Target: thioredoxin-related protein from Marinobacterium (possibly one domain of it)
Target sequence: MRLLAALLLLFSAHLQATEKLPWFIGFEALKSNDTPPKVLVLLFSQPDCHYCDQVRTDFLLPLQHQQRPELAIRELKIPGSGDVLGPLNERLSADAFARRYAISFFPSVLMLSMQGDALAAPLIGISSPDFYGYYLDQAIEQALAATAQ
Starting binder sequence: DDEERLYRYRNMIDYFYRQLRRLKRRLREKRRPPSEEERRMLRYFRRKLRRFREELREFLRERRYA

Here is the predicted structure of the unmutated complex.
Amino acid sequence: MRLLAALLLLFSAHLQATEKLPWFIGFEALKSNDTPPKVLVLLFSQPDCHYCDQVRTDFLLPLQHQQRPELAIRELKIPGSGDVLGPLNERLSADAFARRYAISFFPSVLMLSMQGDALAAPLIGISSPDFYGYYLDQAIEQALAATAQ
Amino acid sequence: DDEERLYRYRNMIDYFYRQLRRLKRRLREKRRPPSEEERRMLRYFRRKLRRFREELREFLRERRYA
Repeated sequence: MRLLAALLLLFSAHLQATEKLPWFIGFEALKSNDTPPKVLVLLFSQPDCHYCDQVRTDFLLPLQHQQRPELAIRELKIPGSGDVLGPLNERLSADAFARRYAISFFPSVLMLSMQGDALAAPLIGISSPDFYGYYLDQAIEQALAATAQ
Repeated sequence: DDEERLYRYRNMIDYFYRQLRRLKRRLREKRRPPSEEERRMLRYFRRKLRRFREELREFLRERRYA
């Protein structure tokens, strides 16, 4: 292996260690997939937020790595993210979108249908990391059951 | 695609195994019997792991006879 190629691989591994979630940009992007997800797991975050980083790193990135086709895992940073498209393709600021769902505390995680309906009570904050995984999975299962009727 | 399905099973099992280990470590450090809520969480994670491990075994069995 060439020294330059080895250095590029090392850079890639380093960037992988700081992995981020895909940004939420709207429901249309999710629905236009060949196999649309049933549930959006949406992290509402803000800059310089240690607990947001913990939720992302310890719970949501490992969930994203499961590659479950029924789920989409996305992040909306407030402030920081640009405008998003709502379920009727209406343009909203990230802040207006968060207010629509009464999200005022970060981190928050919400399960949404492709129609923008809340499918479970939001997870507000992270008071106990040892229990968070249980509550997150319970909320995801509840949301999936709601889409199956 | 079989490789994608295998990757998905491994990551699901790894995720719930890590959650179970995190909870077990917390309970050992407390040196107290688990609460009813903690026992429910342990049962939940064990059930999830059992389910996905069985599904993985079944998937591998199908490939062995294909």

Structures and binding effects alike are computed here, not measured, so experiments could tell a different story.

## Trial 1: R26Q + E37D

Problem: The starting binder is our first parent sequence. Its Arg26, on helix 1, lies against the target's Asp130 and forms a salt bridge with it. Its Glu37, on helix 2, hydrogen-bonds to the target's Tyr135. Imagine a mutant that differs only by R26Q + E37D. How would its affinity compare?

Solution: Its predicted affinity is far lower, so the parent sequence stays. The mutant's modelled placement is too uncertain for its contacts to be read. Gln carries no charge, so losing the pairing with Asp130 may contribute, but two swaps arrive together and neither can be blamed alone.

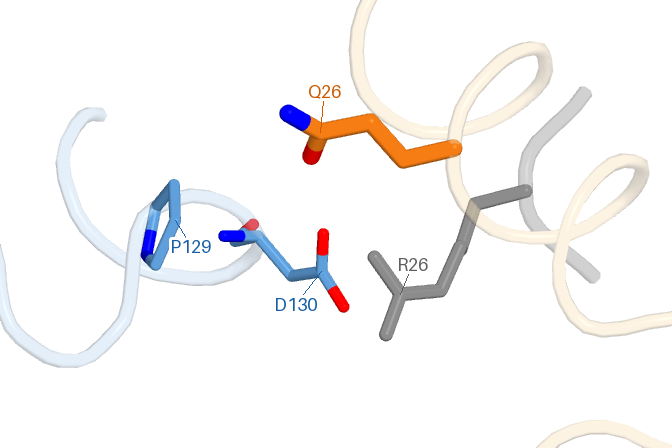
R26Q beside the target's Pro129 and Asp130, with the old side chain in gray, the new one in orange and the target in blue. Each close-up shows one of several predicted models, with close polar atoms joined by dashes; the text counts only contacts that most of the models share.

## Trial 2: Y15Q + R26K

Problem: Tyr15, on helix 1, rests against the target's Pro62, and Arg26 still pairs with Asp130. Might the Y15Q + R26K mutant be expected to bind more poorly?

Solution: Yes, far poorer binding is predicted, and the parent sequence stays. Again there is no reliable placement to inspect. Lys keeps the positive charge at 26, so the likelier problem is at 15, where Gln replaces an aromatic ring with a polar chain. That remains an inference.

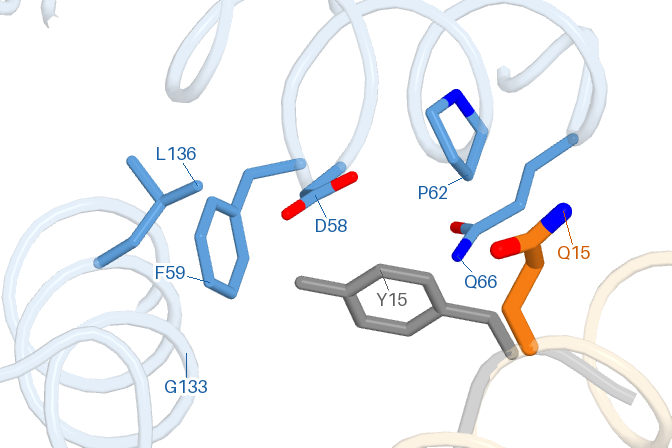
Y15Q near the target's Phe59, Pro62 and Gln66, laid onto the earlier design's pose.

## Trial 3: E4D + M12F

Problem: Glu4, near the start of helix 1, has no steady contact with the target. Met12, further along, touches the target's Gln66 and Arg68. Kindly tell me what you would expect E4D + M12F to do to the strength of binding.

Solution: It probably weakens it greatly, by prediction, so the parent sequence stays. The modelled complex is too unsure to show new contacts. Since Glu4 was idle, suspicion falls on 12, where a bulky, rigid ring may fit poorly.

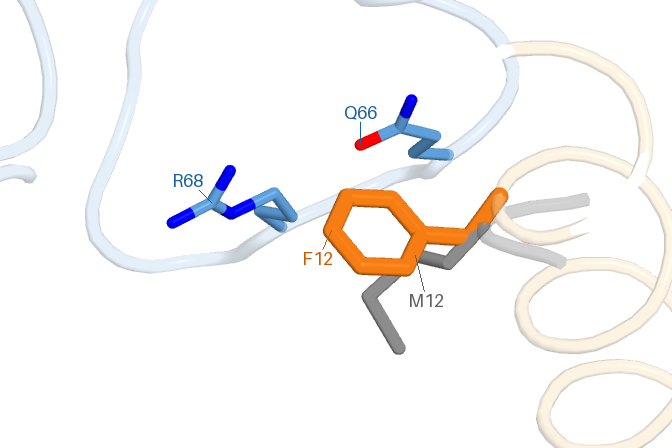
M12F beside the target's Gln66 and Arg68.

## Trial 4: L23A + Y44H

Problem: Leu23, on helix 1, sits on the target's Phe131. Tyr44, on helix 2, lies against Tyr134, Asp137 and Gln138, with hydrogen bonds to the last two. If the binder carried L23A + Y44H, would its binding get stronger?

Solution: Yes, much stronger, by prediction, and this mutant becomes the parent sequence. Ala23 has no steady contact. His44 keeps Tyr134 and the hydrogen bond to Asp137 but gives up Gln138. Elsewhere, Lys30 gains a salt bridge with Asp130 and Glu37 reaches Phe131, while Arg22 loses its salt bridge with Asp58 and Arg8 its hydrogen bond to Gln67's backbone. His is a smaller polar ring that may suit this spot, yet the contacts don't fully explain so large a gain.

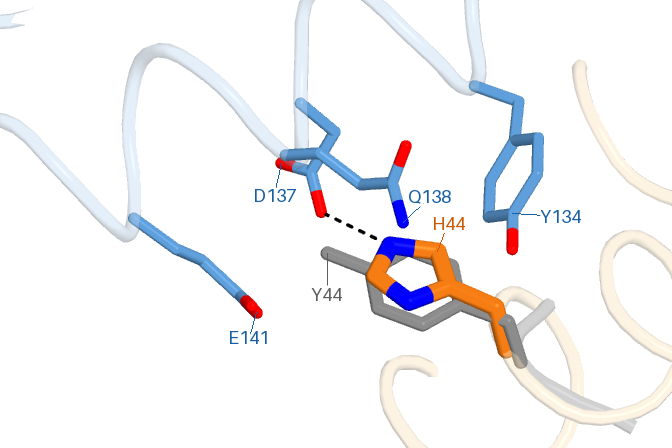
Y44H facing the target's Tyr134, Asp137 and Gln138.

## Trial 5: R8D + R22G + E38Q

Problem: On helix 1, Arg8 now touches the target's Gln67 and Pro69, and Arg22 touches Phe59. On helix 2, Glu38 rests on Phe131. If R8D + R22G + E38Q were made, would you call the result a stronger or weaker binder?

Solution: Far weaker, by prediction; the parent sequence stays. Asp8 only grazes Gln66 and Gln67, Gly22 touches nothing steadily, and Gln38 keeps Phe131. Asn11 also loses Gln66, though Arg26 gains a hydrogen bond to Asp130's backbone. Perhaps two long side chains gave up their reach at once, but the blame can't be divided.

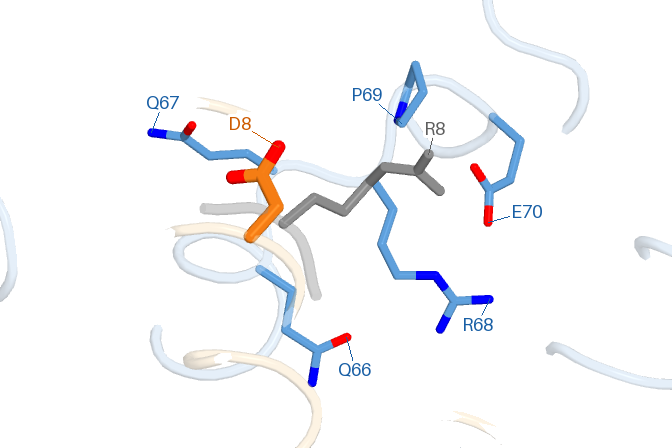
R8D near the target's Gln66, Gln67 and Pro69.

## Trial 6: Y15L + R26K + E37D

Problem: Tyr15 now covers the target's Pro62, Leu63 and Gln66. Arg26 holds its salt bridge with Asp130, while Glu37 touches Phe131 and hydrogen-bonds to Tyr135. Could you describe how the Y15L + R26K + E37D mutant fares against the parent sequence?

Solution: It fares far worse, by prediction, and is not carried forward. No dependable placement emerges, so the new contacts are unknown. Leu is nonpolar but not aromatic, which hints that grease alone can't replace Tyr15. R26K is present here too, as it was in trial 2, so it isn't cleared.

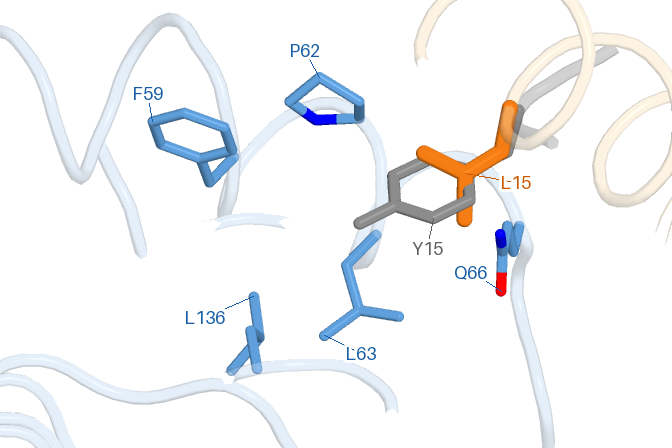
Y15L near the target's Phe59, Pro62, Leu63 and Gln66.

## Trial 7: N11I + M12V + E37D

Problem: Asn11, on helix 1, touches the target's His65 and Gln66 and hydrogen-bonds to His65's backbone. Met12 touches Gln66 and Arg68, and Glu37 is as before. Imagine a mutant that differs from the parent sequence only by N11I + M12V + E37D. How would its affinity compare?

Solution: Its predicted affinity is higher, and it becomes the parent sequence. The binder shifts on the target. Ile11 meets Pro62 and His65, Val12 meets His65 and Gln66, and Asp37 has only a glancing touch on Tyr134. Tyr15 also gains Phe59. Compact nonpolar side chains plausibly suit the surface around Pro62 and His65, though the three swaps aren't separated.

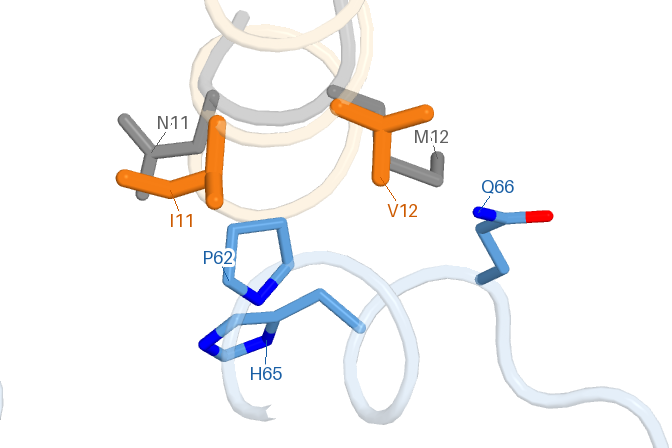
N11I and M12V around the target's Pro62, His65 and Gln66, with the old binder laid onto the new pose.

## Trial 8: R22I + E38R

Problem: After the shift, Arg22 touches the target's Asp130, and Glu38 still rests on Phe131. Might the R22I + E38R mutant be expected to bind more poorly?

Solution: No, predicted binding is about the same, so the parent sequence stays. Ile22 and Arg38 keep those same neighbors. Arg26 loses its salt bridge with Asp130, but Arg25 forms one instead. That exchange may be why little changes.

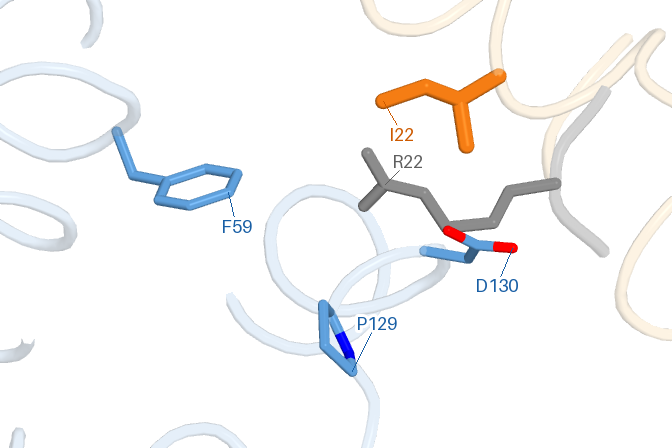
R22I beside the target's Phe59, Pro129 and Asp130.

## Trial 9: R8D + R26H

Problem: In the parent sequence, Arg8 touches the target's His65 and Gln67, with a hydrogen bond to Gln67. Arg26 touches Asp130 and Phe131 and keeps its salt bridge with Asp130. What would you expect R8D + R26H to do to the strength of binding?

Solution: It probably strengthens it, by prediction, and this mutant becomes the parent sequence. Asp8 hydrogen-bonds to both His65 and Gln67. His26 stays on Asp130 and Phe131 without the salt bridge. A short acidic group may suit polar neighbors at 8, while an aromatic ring suits Phe131 at 26, but the two effects are not isolated.

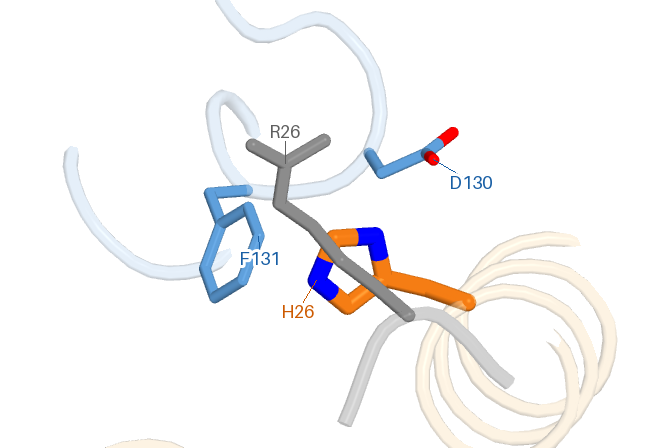
R26H against the target's Asp130 and Phe131.

## Trial 10: R22G + L49H

Problem: Arg22 now makes only faint contact with the target's Phe59, Pro129 and Asp130. Leu49, on helix 2, has no steady contact. If the binder carried R22G + L49H, would its binding get stronger?

Solution: No, it stays about the same, by prediction, and the parent sequence is kept. Gly22 faintly meets Asp130, and His49 touches nothing steadily. Side chains that contribute little can probably be changed at little cost.

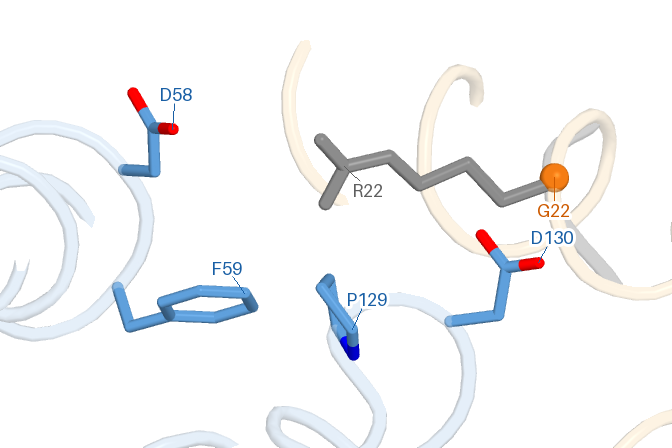
R22G near the target's Phe59, Pro129 and Asp130.

## Trial 11: Q19N + R22K + R40Y

Problem: Gln19, on helix 1, brushes the target's Phe59 and Gly133. Arg22 is as before, and Arg40, on helix 2, lightly meets Tyr134. If Q19N + R22K + R40Y were made, would the result be a stronger or weaker binder?

Solution: Weaker, by prediction; the parent sequence stays. Asn19 keeps its light contacts, Lys22 grazes Asp130, and Tyr40 settles firmly on Tyr134. Tyr15 gains Asp58, but Glu38 loses Phe131. Bulky Tyr40 may gain its own contact at a neighbor's expense.

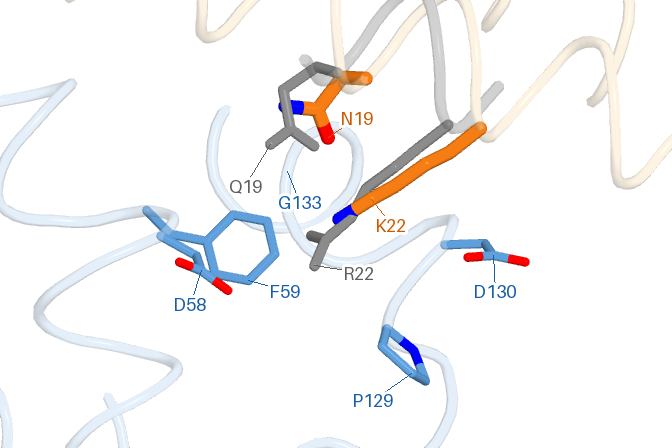
R22K and Q19N near the target's Phe59, Asp130 and Gly133.

## Trial 12: D14K + R22L

Problem: Asp14, on helix 1, has no steady contact with the target, and Arg22 has only its faint ones. Could you describe how the D14K + R22L mutant fares against the parent sequence?

Solution: It fares about equally, by prediction, and is not carried forward. Lys14 stays clear of the target and Leu22 just meets Asp130, while His26 loses Asp130. Neither swapped position seems to carry much of the interface.

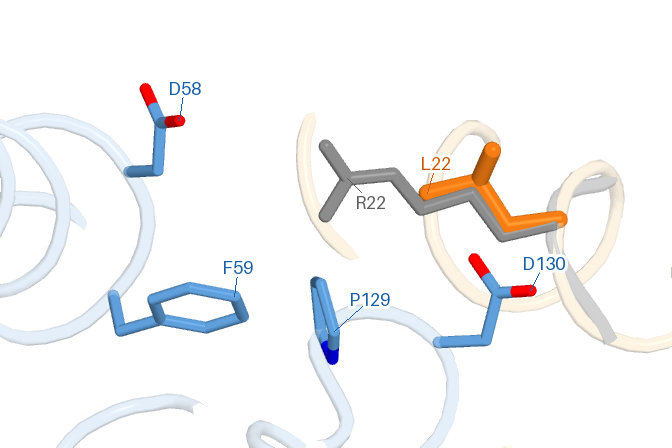
R22L near the target's Phe59, Pro129 and Asp130.

## Trial 13: Y15T + F16R + D37W

Problem: Tyr15 lies on the target's Phe59 and Pro62, its helix 1 neighbor Phe16 on Gln66, and Asp37 grazes Tyr134. Imagine a mutant with only Y15T + F16R + D37W added to the parent sequence. How would its affinity compare?

Solution: Its predicted affinity is lower, so the parent sequence stays. Thr15 keeps only Pro62. Arg16 forms a salt bridge with Asp137, and Trp37 covers Phe131, Tyr134 and Tyr135, yet Glu38 loses Phe131 and His26 loses Asp130. Losing the ring at 15 may outweigh the new contacts.

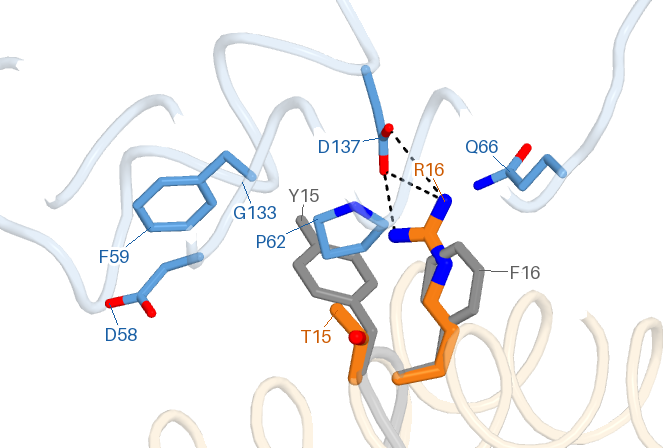
Y15T and F16R near the target's Phe59, Pro62, Gln66 and Asp137.

## Trial 14: V12A + R40L

Problem: Val12 sits on the target's His65 and Gln66, and Arg40 lightly meets Tyr134. Might the V12A + R40L mutant be expected to bind more poorly?

Solution: Yes, far more poorly, by prediction; the parent sequence stays. Ala12 keeps Gln66 but loses His65, and Leu40 still only skims Tyr134. Ala is probably too small to fill Val's place, though R40L may share the blame.

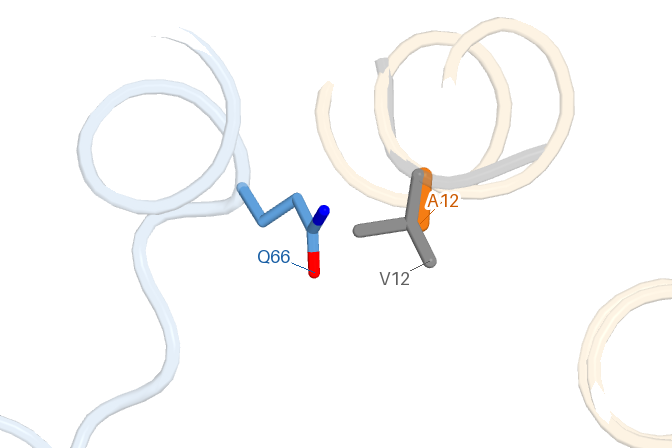
V12A beside the target's Gln66, with the old binder laid onto the new pose.

## Trial 15: Y7H + I11N

Problem: Tyr7, on helix 1, lies on the target's Phe11 and His65, while Ile11 covers Pro62 and His65. What would you expect Y7H + I11N to do to the strength of binding?

Solution: It probably weakens it, by prediction, and the parent sequence stays. His7 just reaches Glu19 and His65, and Asn11 keeps only His65. More polar side chains seem to give up the nonpolar contacts with Phe11 and Pro62.

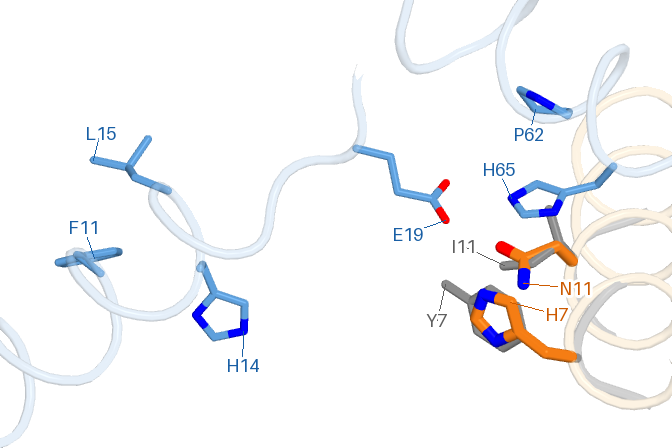
Y7H and I11N near the target's Phe11, Glu19, Pro62 and His65.

## Trial 16: Y7H + V12Y + H44M

Problem: Tyr7 and Val12 are as before, and His44 touches the target's Tyr134 and Asp137, with a hydrogen bond to Asp137. If the binder carried Y7H + V12Y + H44M, would its binding get stronger?

Solution: No, it weakens greatly, by prediction; the parent sequence stays. The placement is too doubtful to read contacts. Tyr is much larger than Val, so crowding at 12 is one plausible cause among three swaps.

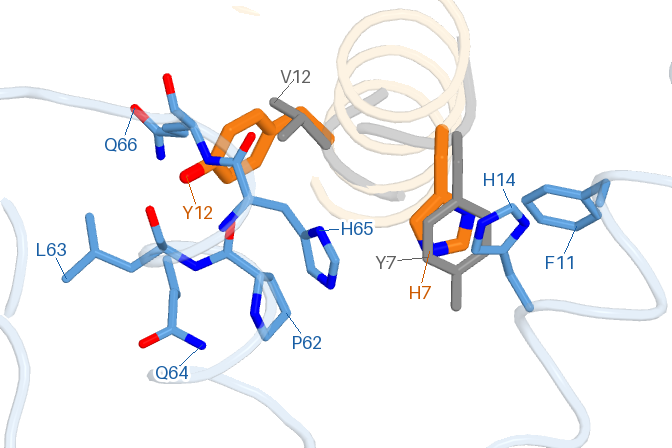
V12Y and Y7H near the target's Phe11, His65 and Gln66, laid onto the earlier design's pose.

## Trial 17: E3Y + Y15M + R22K

Problem: Glu3, near the start of helix 1, has no steady contact. Tyr15 holds the target's Phe59 and Pro62, and Arg22 makes its faint contacts. If E3Y + Y15M + R22K were made, would you call the result stronger or weaker?

Solution: Far weaker, by prediction; the parent sequence stays. Tyr3 finds the target's Leu8, but Met15 keeps only Pro62, Lys22 just meets Asp130, and His26 loses Asp130. Met lacks the aromatic ring that met Phe59, a likely part of the loss.

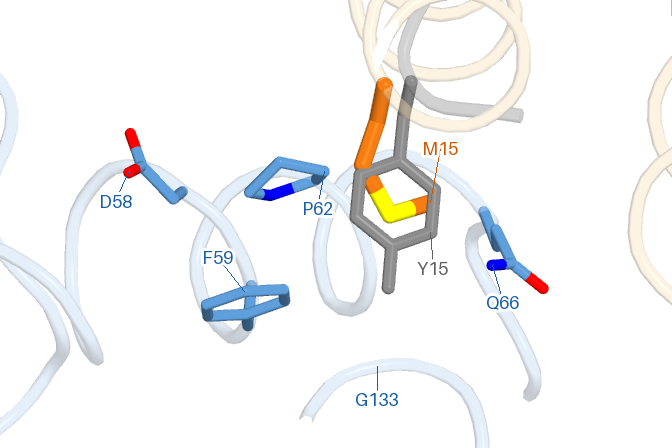
Y15M near the target's Phe59, Pro62 and Gln66.

## Trial 18: V12W + D37Y + Y65V

Problem: Val12 holds the target's His65 and Gln66, Asp37 grazes Tyr134, and Tyr65, in the tail loop, has no steady contact. How does the V12W + D37Y + Y65V mutant fare against the parent sequence?

Solution: It fares far worse, by prediction, and is not carried forward. No trustworthy placement is available. Trp is far bulkier than Val, so crowding at 12 is again a fair suspicion, not a proof.

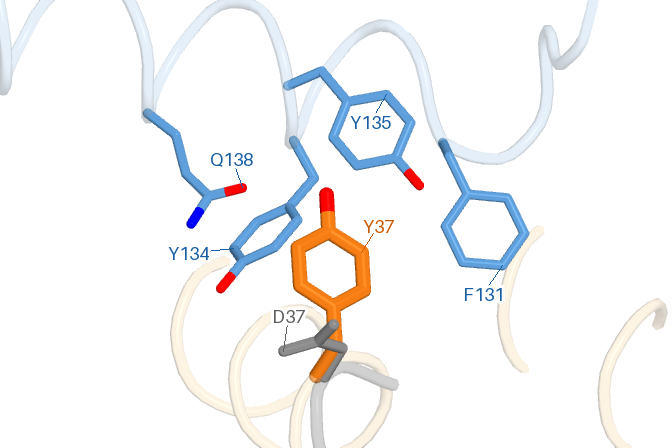
D37Y near the target's Phe131, Tyr134 and Tyr135, laid onto the earlier design's pose.

## The best design

The best design is the mutant from trial 9, predicted to bind far better than the starting binder. It carries R8D + N11I + M12V + L23A + R26H + E37D + Y44H.

Final binder sequence: DDEERLYDYRIVIDYFYRQLRRAKRHLREKRRPPSEDERRMLRHFRRKLRRFREELREFLRERRYA

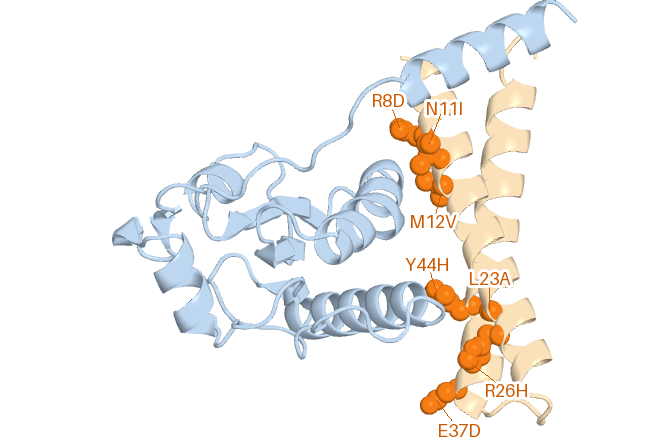
The whole final complex, with the target pale blue, the binder pale orange, and the side chains that differ from the start shown as orange spheres.

## What this target wants from a binder

The predictions favor a helix 1 that presents Tyr7 to the target's Phe11 and His65, Ile11 to Pro62 and His65, and Tyr15 to Phe59 and Pro62. Position 12 favors a mid-sized, branched Val: mutants with Ala, Phe, Tyr or Trp there all fare far worse. Position 15 favors an aromatic ring, since mutants with Gln, Leu, Thr or Met all lose ground. These swaps always came with others, so the pattern is suggestive, not proven.

Polar groups have their places too. Asp8 suits His65 and Gln67 in the best design, though it also appeared in a much weaker mutant. His26 serves Asp130 and Phe131, and His44 serves Tyr134 and Asp137. On helix 2, Met41 and Phe45 cover Tyr134, but neither was ever varied.

Position 22 looks tolerant. What the predictions advise against is trading the ring at 15, crowding or emptying position 12, and chasing extra contact for its own sake: Tyr40 and Trp37 both gained contacts in mutants predicted to bind worse.